The target is a DUF192 domain-containing protein from Candidatus Pacearchaeota: MKKKLIGLTLNGKKRNVEVFKVPWWYEGIGLMFQRRSKAKALIFEFRKPVSFKIHSFFVFFPFLAIWLNSKNKVIYSRVINPFNFGFSPSEKFVKLIEIPFNKSYDFLEFPSSKRKI

The starting binder is a nanobody (VHH): QVQLVESGGRLVQTGGSLRLSCAASGDTSSIIVTGWFRQAPGKEREFVAAIDYILDKTYYADSVAGRFTISRDNAKNTVALQMNSLKPEDTAIYYCAALARQGRYNYAPYWGQGTQVTVSS

The site is rich in aromatic residues. It takes in Tyr26 to Ile29 on a target helix, Phe46 on a strand, and loop residues including Met32, Phe33, Phe52, His55, Phe57, Phe58 and Phe85. The nanobody meets it with its three variable loops (CDR1, CDR2 and CDR3) and part of its framework. Numbering is sequential along each chain and follows no antibody scheme.

All structures and binding effects here are predicted by computation, not measured at the bench. Each candidate makes substitutions in the best nanobody so far, the incumbent, and is compared with it.

What do p.Ile32Asn in CDR1 and p.Tyr105Gly in CDR3 do to the starting design?

They are predicted to diminish binding. Tyr105 rests against target Phe46, Val50 and Phe52, whereas glycine only grazes Phe52 and Lys53. Ile32 brushes target Gly28, and asparagine makes no lasting contact. Removing a ring from a hydrophobic patch seems the likelier cost.

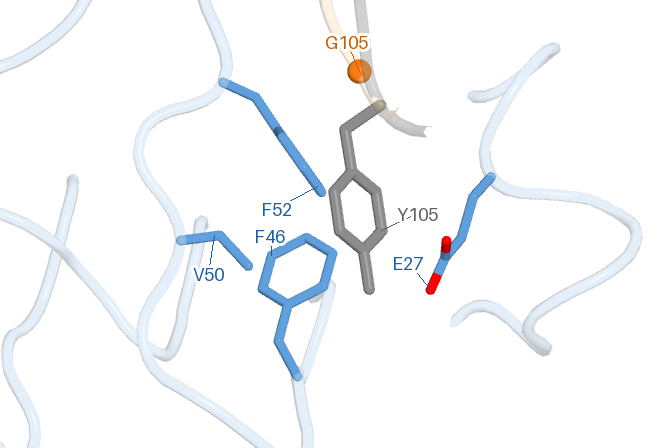
Close-up of p.Tyr105Gly, with the old side chain gray, the new residue orange and target Glu27, Phe46, Val50 and Phe52 blue. The close-ups each come from a single predicted structure, whose polar contacts are dashed; the discussion ignores those that don't recur across predictions.

How does a candidate with p.Tyr105Leu and p.Tyr110Thr, both in CDR3, fare?

It underperforms the starting design in silico. Leucine keeps target Phe46 and Phe52, loses Val50 and meets Glu27, whose carboxylate it cannot hydrogen-bond with its side chain. Position 110 has no steady target contact either way, although it might affect the loop's shape.

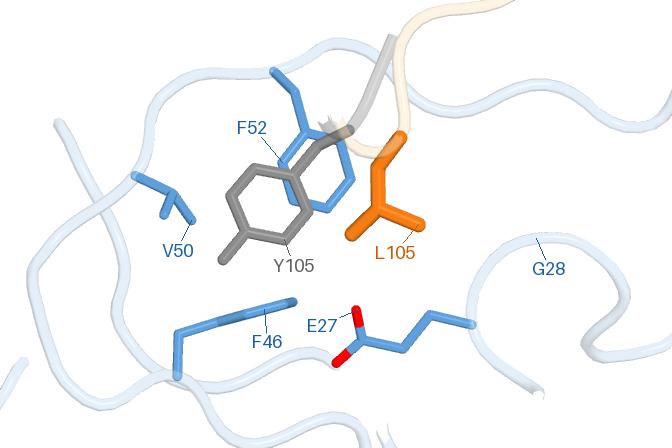
Substitution p.Tyr105Leu beside target Glu27, Phe46, Val50 and Phe52.

What follows from p.Tyr59Phe in CDR2 together with p.Leu99Phe in CDR3?

The candidate is predicted to bind far more weakly. Position 59 still touches target Phe33, and Phe99 adds target Phe58 to leucine's partners Met32, His55 and Phe57. Elsewhere, binder Ile32 and Asp52 gain contacts with the target helix, while binder Val33, Phe37 and Ala97 lose target Phe58, Phe83 and Phe57, respectively. The bulkier ring may shift how the nanobody sits.

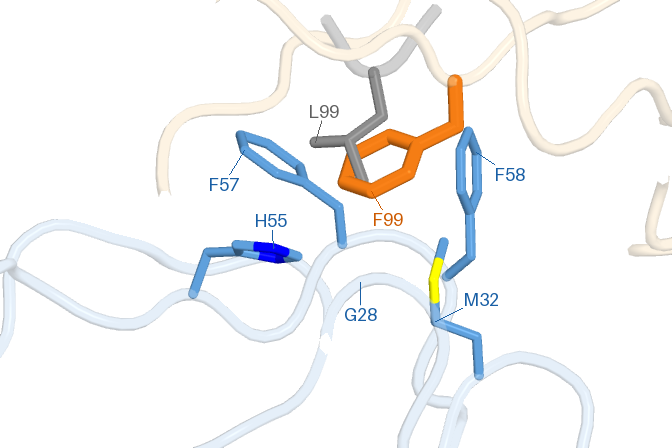
Substitution p.Leu99Phe among target Met32, His55, Phe57 and Phe58.

What happens with valine at two positions, p.Ile32Val and p.Leu99Val?

The pair is predicted to boost binding, and both substitutions pass into a new incumbent. Val99 keeps target His55 and exchanges Met32 and Phe57 for Phe58, while position 32 loses its faint touch on target Gly28. Binder Tyr105 now reaches target Glu27, and binder Pro109 reaches target His55. A compact hydrophobic residue at 99 may let CDR3 settle better, though neither substitution is tested alone.

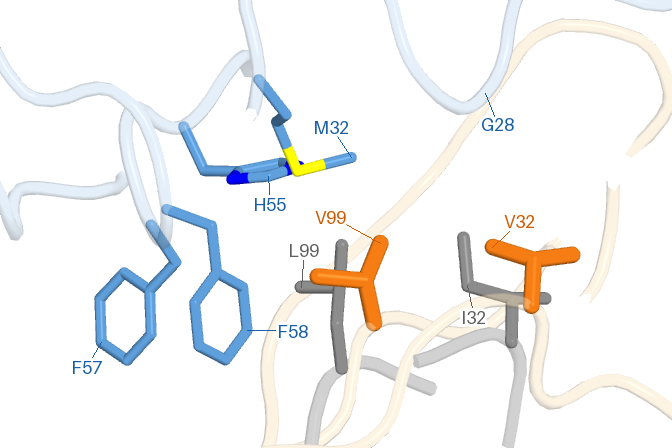
Substitutions p.Leu99Val and p.Ile32Val with target Gly28, Met32, His55, Phe57 and Phe58.

How does this incumbent respond to p.Tyr59Phe and p.Val99Thr?

Predicted binding falls sharply. In the incumbent, Tyr59 lies against target Phe33 and Val99 against target His55 and Phe58, but the candidate cannot be placed reliably. Threonine is close to valine in shape, so burying its hydroxyl may be costly, as may losing the hydroxyl at 59.

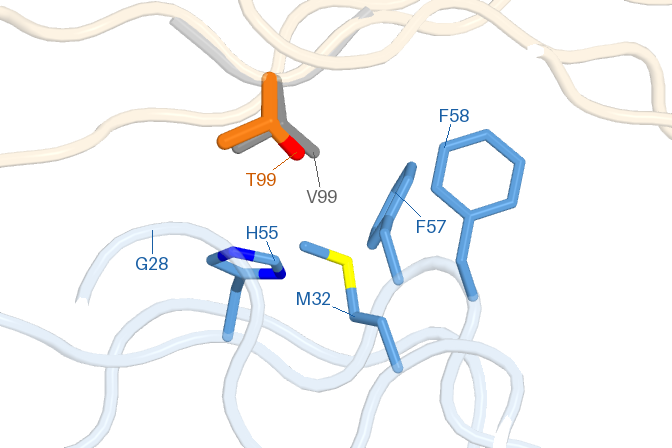
Substitution p.Val99Thr laid onto the incumbent's pose, near target Met32, His55, Phe57 and Phe58.

What if two tyrosines become isoleucine, through p.Tyr59Ile and p.Tyr107Ile?

The change is predicted to be very damaging. Tyr59 contacts target Phe33, and Tyr107 in CDR3 covers target Gly28; where the isoleucines would sit is uncertain. Flat rings plausibly fit against a phenylalanine and the exposed backbone at a glycine better than branched side chains do.

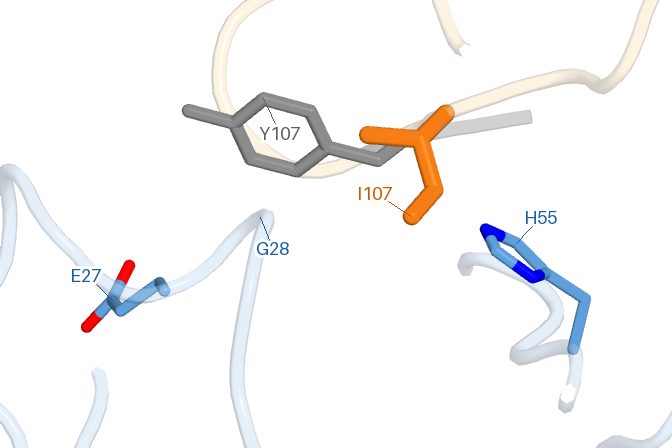
Substitution p.Tyr107Ile near target Glu27, Gly28 and His55.

What is the effect of combining p.Val32Tyr with p.Pro109Asp?

This candidate underperforms badly in silico and has no dependable bound structure. Val32 has no steady partner, but Pro109 in CDR3 nestles among target His55, Phe57 and Phe85. Aspartate would bring charge into that aromatic cluster and release proline's backbone constraint, while tyrosine at 32 might crowd its neighbors.

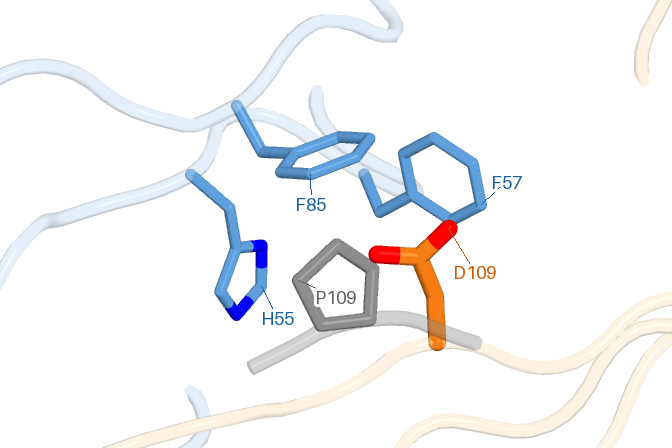
Substitution p.Pro109Asp with target His55, Phe57 and Phe85.

How do p.Ala97Met and p.Tyr105Glu, both in CDR3, affect the design?

They are predicted to diminish binding greatly. Ala97 abuts target Phe57 and Phe58, and Tyr105 spans target Glu27, Phe46, Val50 and Phe52. The new contacts cannot be assigned with confidence, but methionine may be too long for its space, and glutamate may repel target Glu27.

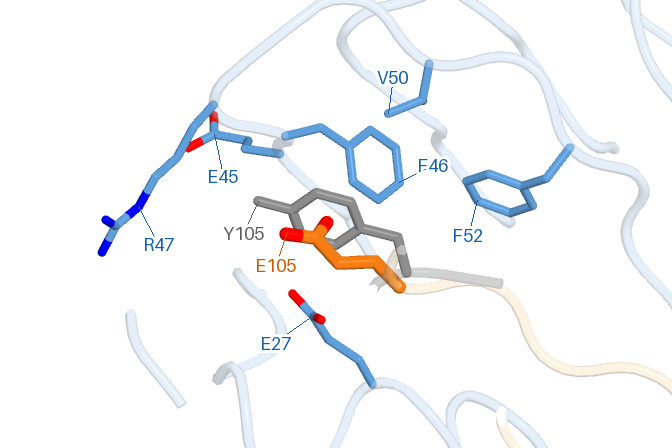
Substitution p.Tyr105Glu laid onto the incumbent's pose, near target Glu27, Phe46, Val50 and Phe52.

What comes of shrinking one alanine and enlarging another, with p.Ala50Gly and p.Ala97Phe?

Much weaker binding is predicted, and no convincing complex emerges. Ala50 in CDR2 touches target Phe33 and Phe58, while Ala97 touches target Phe57 and Phe58. Glycine could leave a gap at the first spot, and phenylalanine could overfill the second.

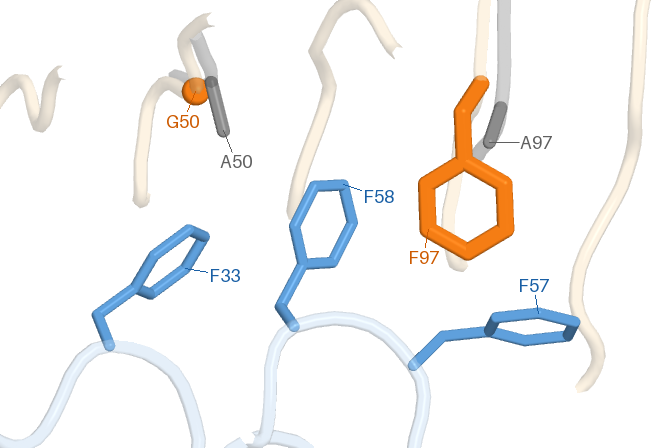
Substitutions p.Ala97Phe and p.Ala50Gly beside target Phe33, Phe57 and Phe58.

Where do p.Asp52Asn in CDR2 and p.Pro109Ala leave the nanobody?

It falls far behind the incumbent in silico. Asp52 leans on target Ile29 and Pro109 on target His55, Phe57 and Phe85, but the placement of their replacements is unresolved. Alanine offers less surface and rigidity than proline, which may matter, as may the lost charge at 52.

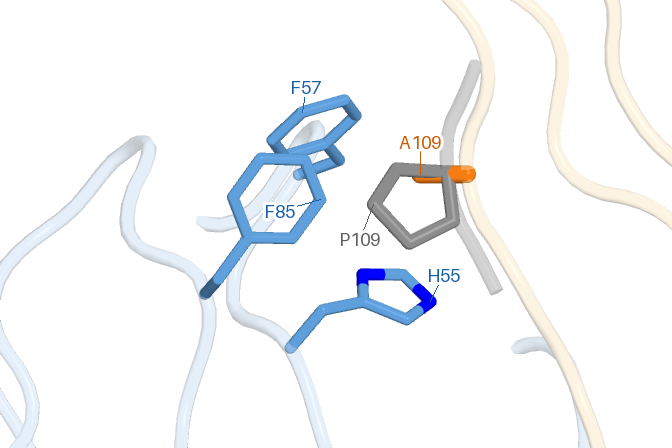
Substitution p.Pro109Ala among target His55, Phe57 and Phe85.

How does a candidate carrying p.Leu55Phe in CDR2 and p.Tyr105His compare?

It is predicted to bind more tightly and becomes the incumbent, keeping both substitutions. Like leucine, Phe55 contacts target Tyr26, now ring against ring. His105 gives up target Val50, retains Phe46 and Phe52, and forms a hydrogen bond to Glu27 where tyrosine only touches it. Binder Val99 also picks up target Meth32's side of the site by contacting Met32. A polar ring seems suited to a patch that is both acidic and aromatic, though either substitution could supply the gain.

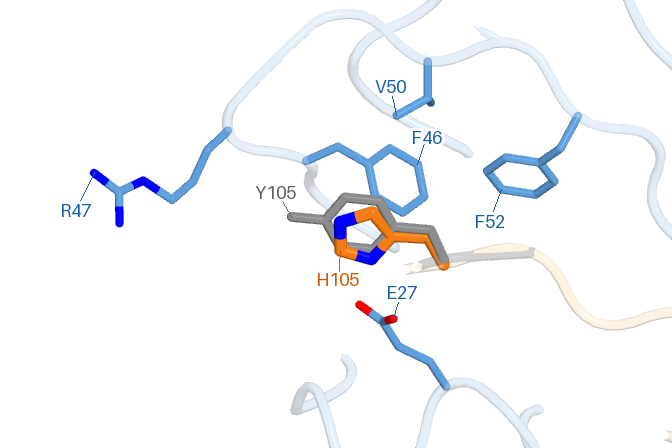
Substitution p.Tyr105His with target Glu27, Phe46, Val50 and Phe52.

What do the conservative substitutions p.Tyr59Phe and p.Arg104Lys bring?

Together they are predicted to be highly damaging. Position 59 still meets target Phe33, and position 104 in CDR3 still only skims target Glu27. Binder Ala97 loses target Phe57, but the contacts hardly explain so large a drop.

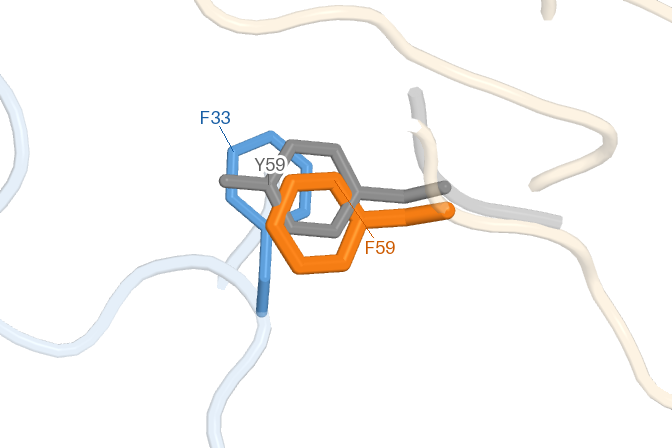
Substitution p.Tyr59Phe beside target Phe33.

What results from p.Val33Phe in CDR1 alongside p.Ala97Gln?

The candidate underperforms by a wide margin in silico, with no trustworthy orientation on the target. Binder Val33 fits against target Phe33 and Phe58, and binder Ala97 against target Phe57. Both replacements are larger and may not fit, and glutamine also brings a polar amide to a greasy surface.

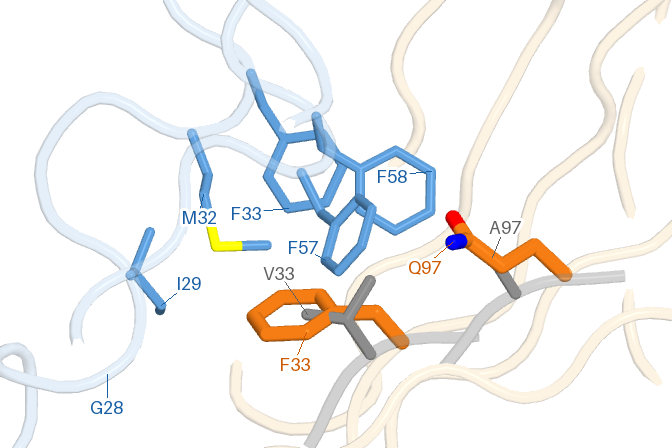
Substitutions p.Val33Phe and p.Ala97Gln near target Met32, Phe33, Phe57 and Phe58.

How does CDR3 take p.Tyr107Phe with p.Pro109Thr?

Binding is predicted to weaken severely. Tyr107 lies along target Glu27 and Gly28, and Pro109 against target His55, Phe57 and Phe85; the candidate's contacts are too uncertain to read. Losing either a hydroxyl near the glutamate or the rigid proline ring could be responsible.

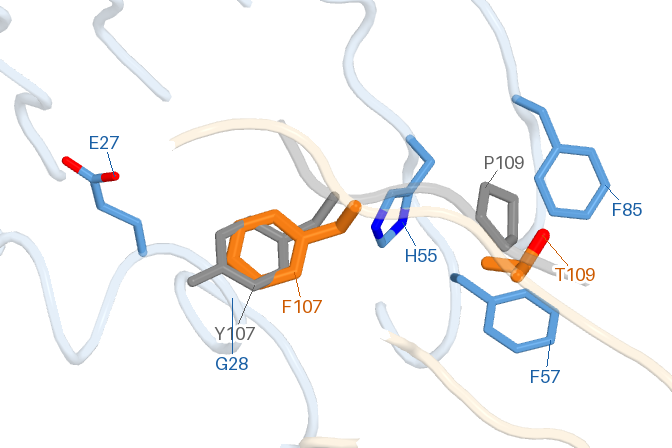
Substitutions p.Tyr107Phe and p.Pro109Thr with target Glu27, Gly28, His55, Phe57 and Phe85.

What about p.Tyr59Val paired with p.Ala97Lys?

A steep loss of binding is predicted, without a reliable model of the complex. Valine may be too short to replace Tyr59 against target Phe33. Lysine would put a long, charged side chain where alanine's methyl group meets target Phe57.

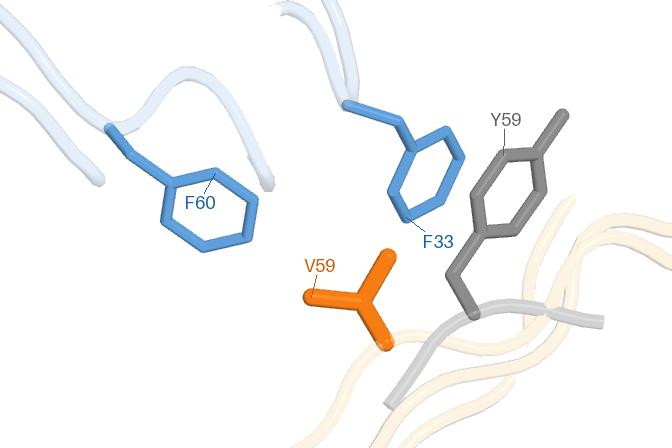
Substitution p.Tyr59Val near target Phe33 and Phe60.

How do the aliphatic replacements p.Val33Ile and p.Tyr59Leu perform?

They greatly underperform the incumbent in silico, and their contacts remain undefined. Both original residues touch target Phe33, and binder Val33 also touches target Phe58. Adding bulk at one position while removing a ring at the other may spoil a close fit, despite the hydrophobic chemistry.

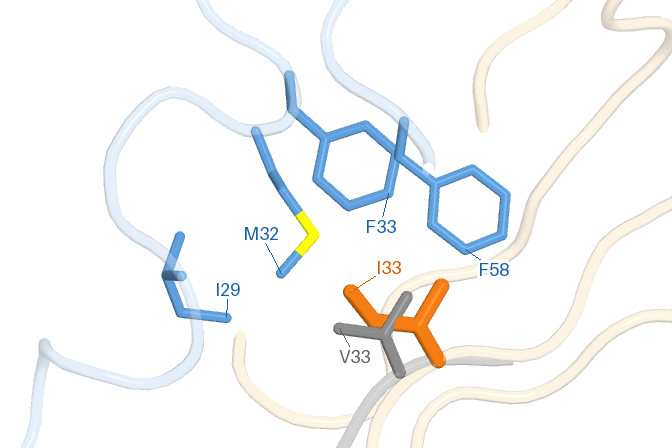
Substitution p.Val33Ile among target Ile29, Met32, Phe33 and Phe58.

What changes with p.Phe55Tyr and p.His105Asn?

The nanobody is predicted to bind much more weakly. Yet Tyr55 still contacts target Tyr26, and Asn105 keeps both the hydrogen bond to target Glu27 and the contacts with Phe46 and Phe52. Binder Ala108 parts from target Phe85, but the contacts leave the size of the effect unexplained.

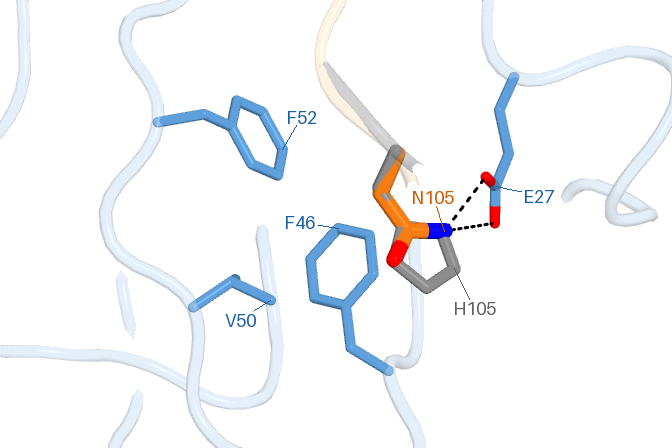
Substitution p.His105Asn beside target Glu27, Phe46, Val50 and Phe52.

What happens when p.His105Asn comes with p.Pro109Met instead?

This pairing is predicted to diminish binding heavily, and its bound arrangement is unclear. His105 hydrogen-bonds to target Glu27 and touches Phe46 and Phe52, while Pro109 meets target His55, Phe57 and Phe85. Replacing both rings with more flexible side chains may loosen CDR3's fit.

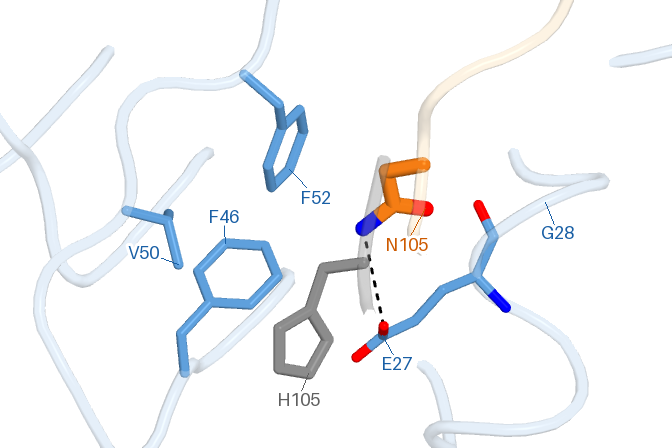
Substitution p.His105Asn with target Glu27, Gly28, Phe46, Val50 and Phe52.

The best design overall carries p.Ile32Val, p.Leu55Phe, p.Leu99Val and p.Tyr105His, and is predicted to bind far more tightly than the starting nanobody.

Its sequence is: QVQLVESGGRLVQTGGSLRLSCAASGDTSSIVVTGWFRQAPGKEREFVAAIDYIFDKTYYADSVAGRFTISRDNAKNTVALQMNSLKPEDTAIYYCAAVARQGRHNYAPYWGQGTQVTVSS

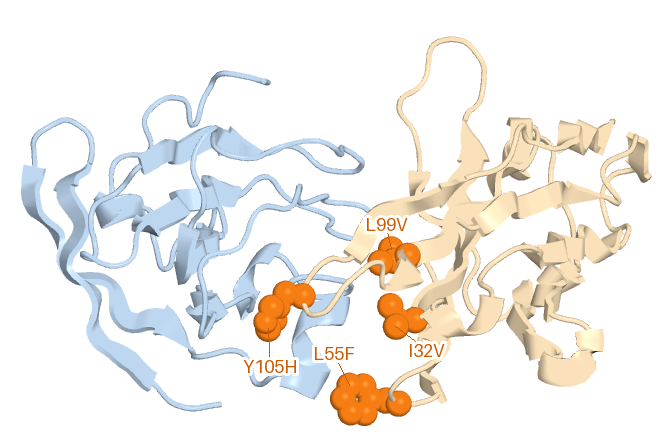
The whole final complex, with the target pale blue, the binder pale orange and the side chains that differ from the start as orange spheres.

Against this target, the predictions favor a closely fitted, mostly hydrophobic surface. Because the substitutions come in pairs, each preference at a single position is an inference. Compact binder residues Val33, Ala50, Ala97, Val99 and Pro109 carry the center of the interface, against target Phe33, His55, Phe57, Phe58 and Phe85. Framework Phe37, Phe47 and Trp111 add further contacts with the target's phenylalanines.

Around that center, the predictions favor rings: binder Phe55 on target Tyr26, binder Tyr59 on target Phe33, and binder Tyr107 over target Glu27 and Gly28. At 105 they favor histidine, which both hydrogen-bonds to target Glu27 and lies against Phe46 and Phe52.

They argue against enlarging binder positions 33 or 97, placing a bulky or polar residue at 99, removing the ring at 105, or adding charge beside the target's phenylalanines. Every candidate that replaces Tyr59, Tyr107 or Pro109 is predicted to bind far more weakly, even when a tyrosine loses only its hydroxyl, so the predictions favor keeping all three.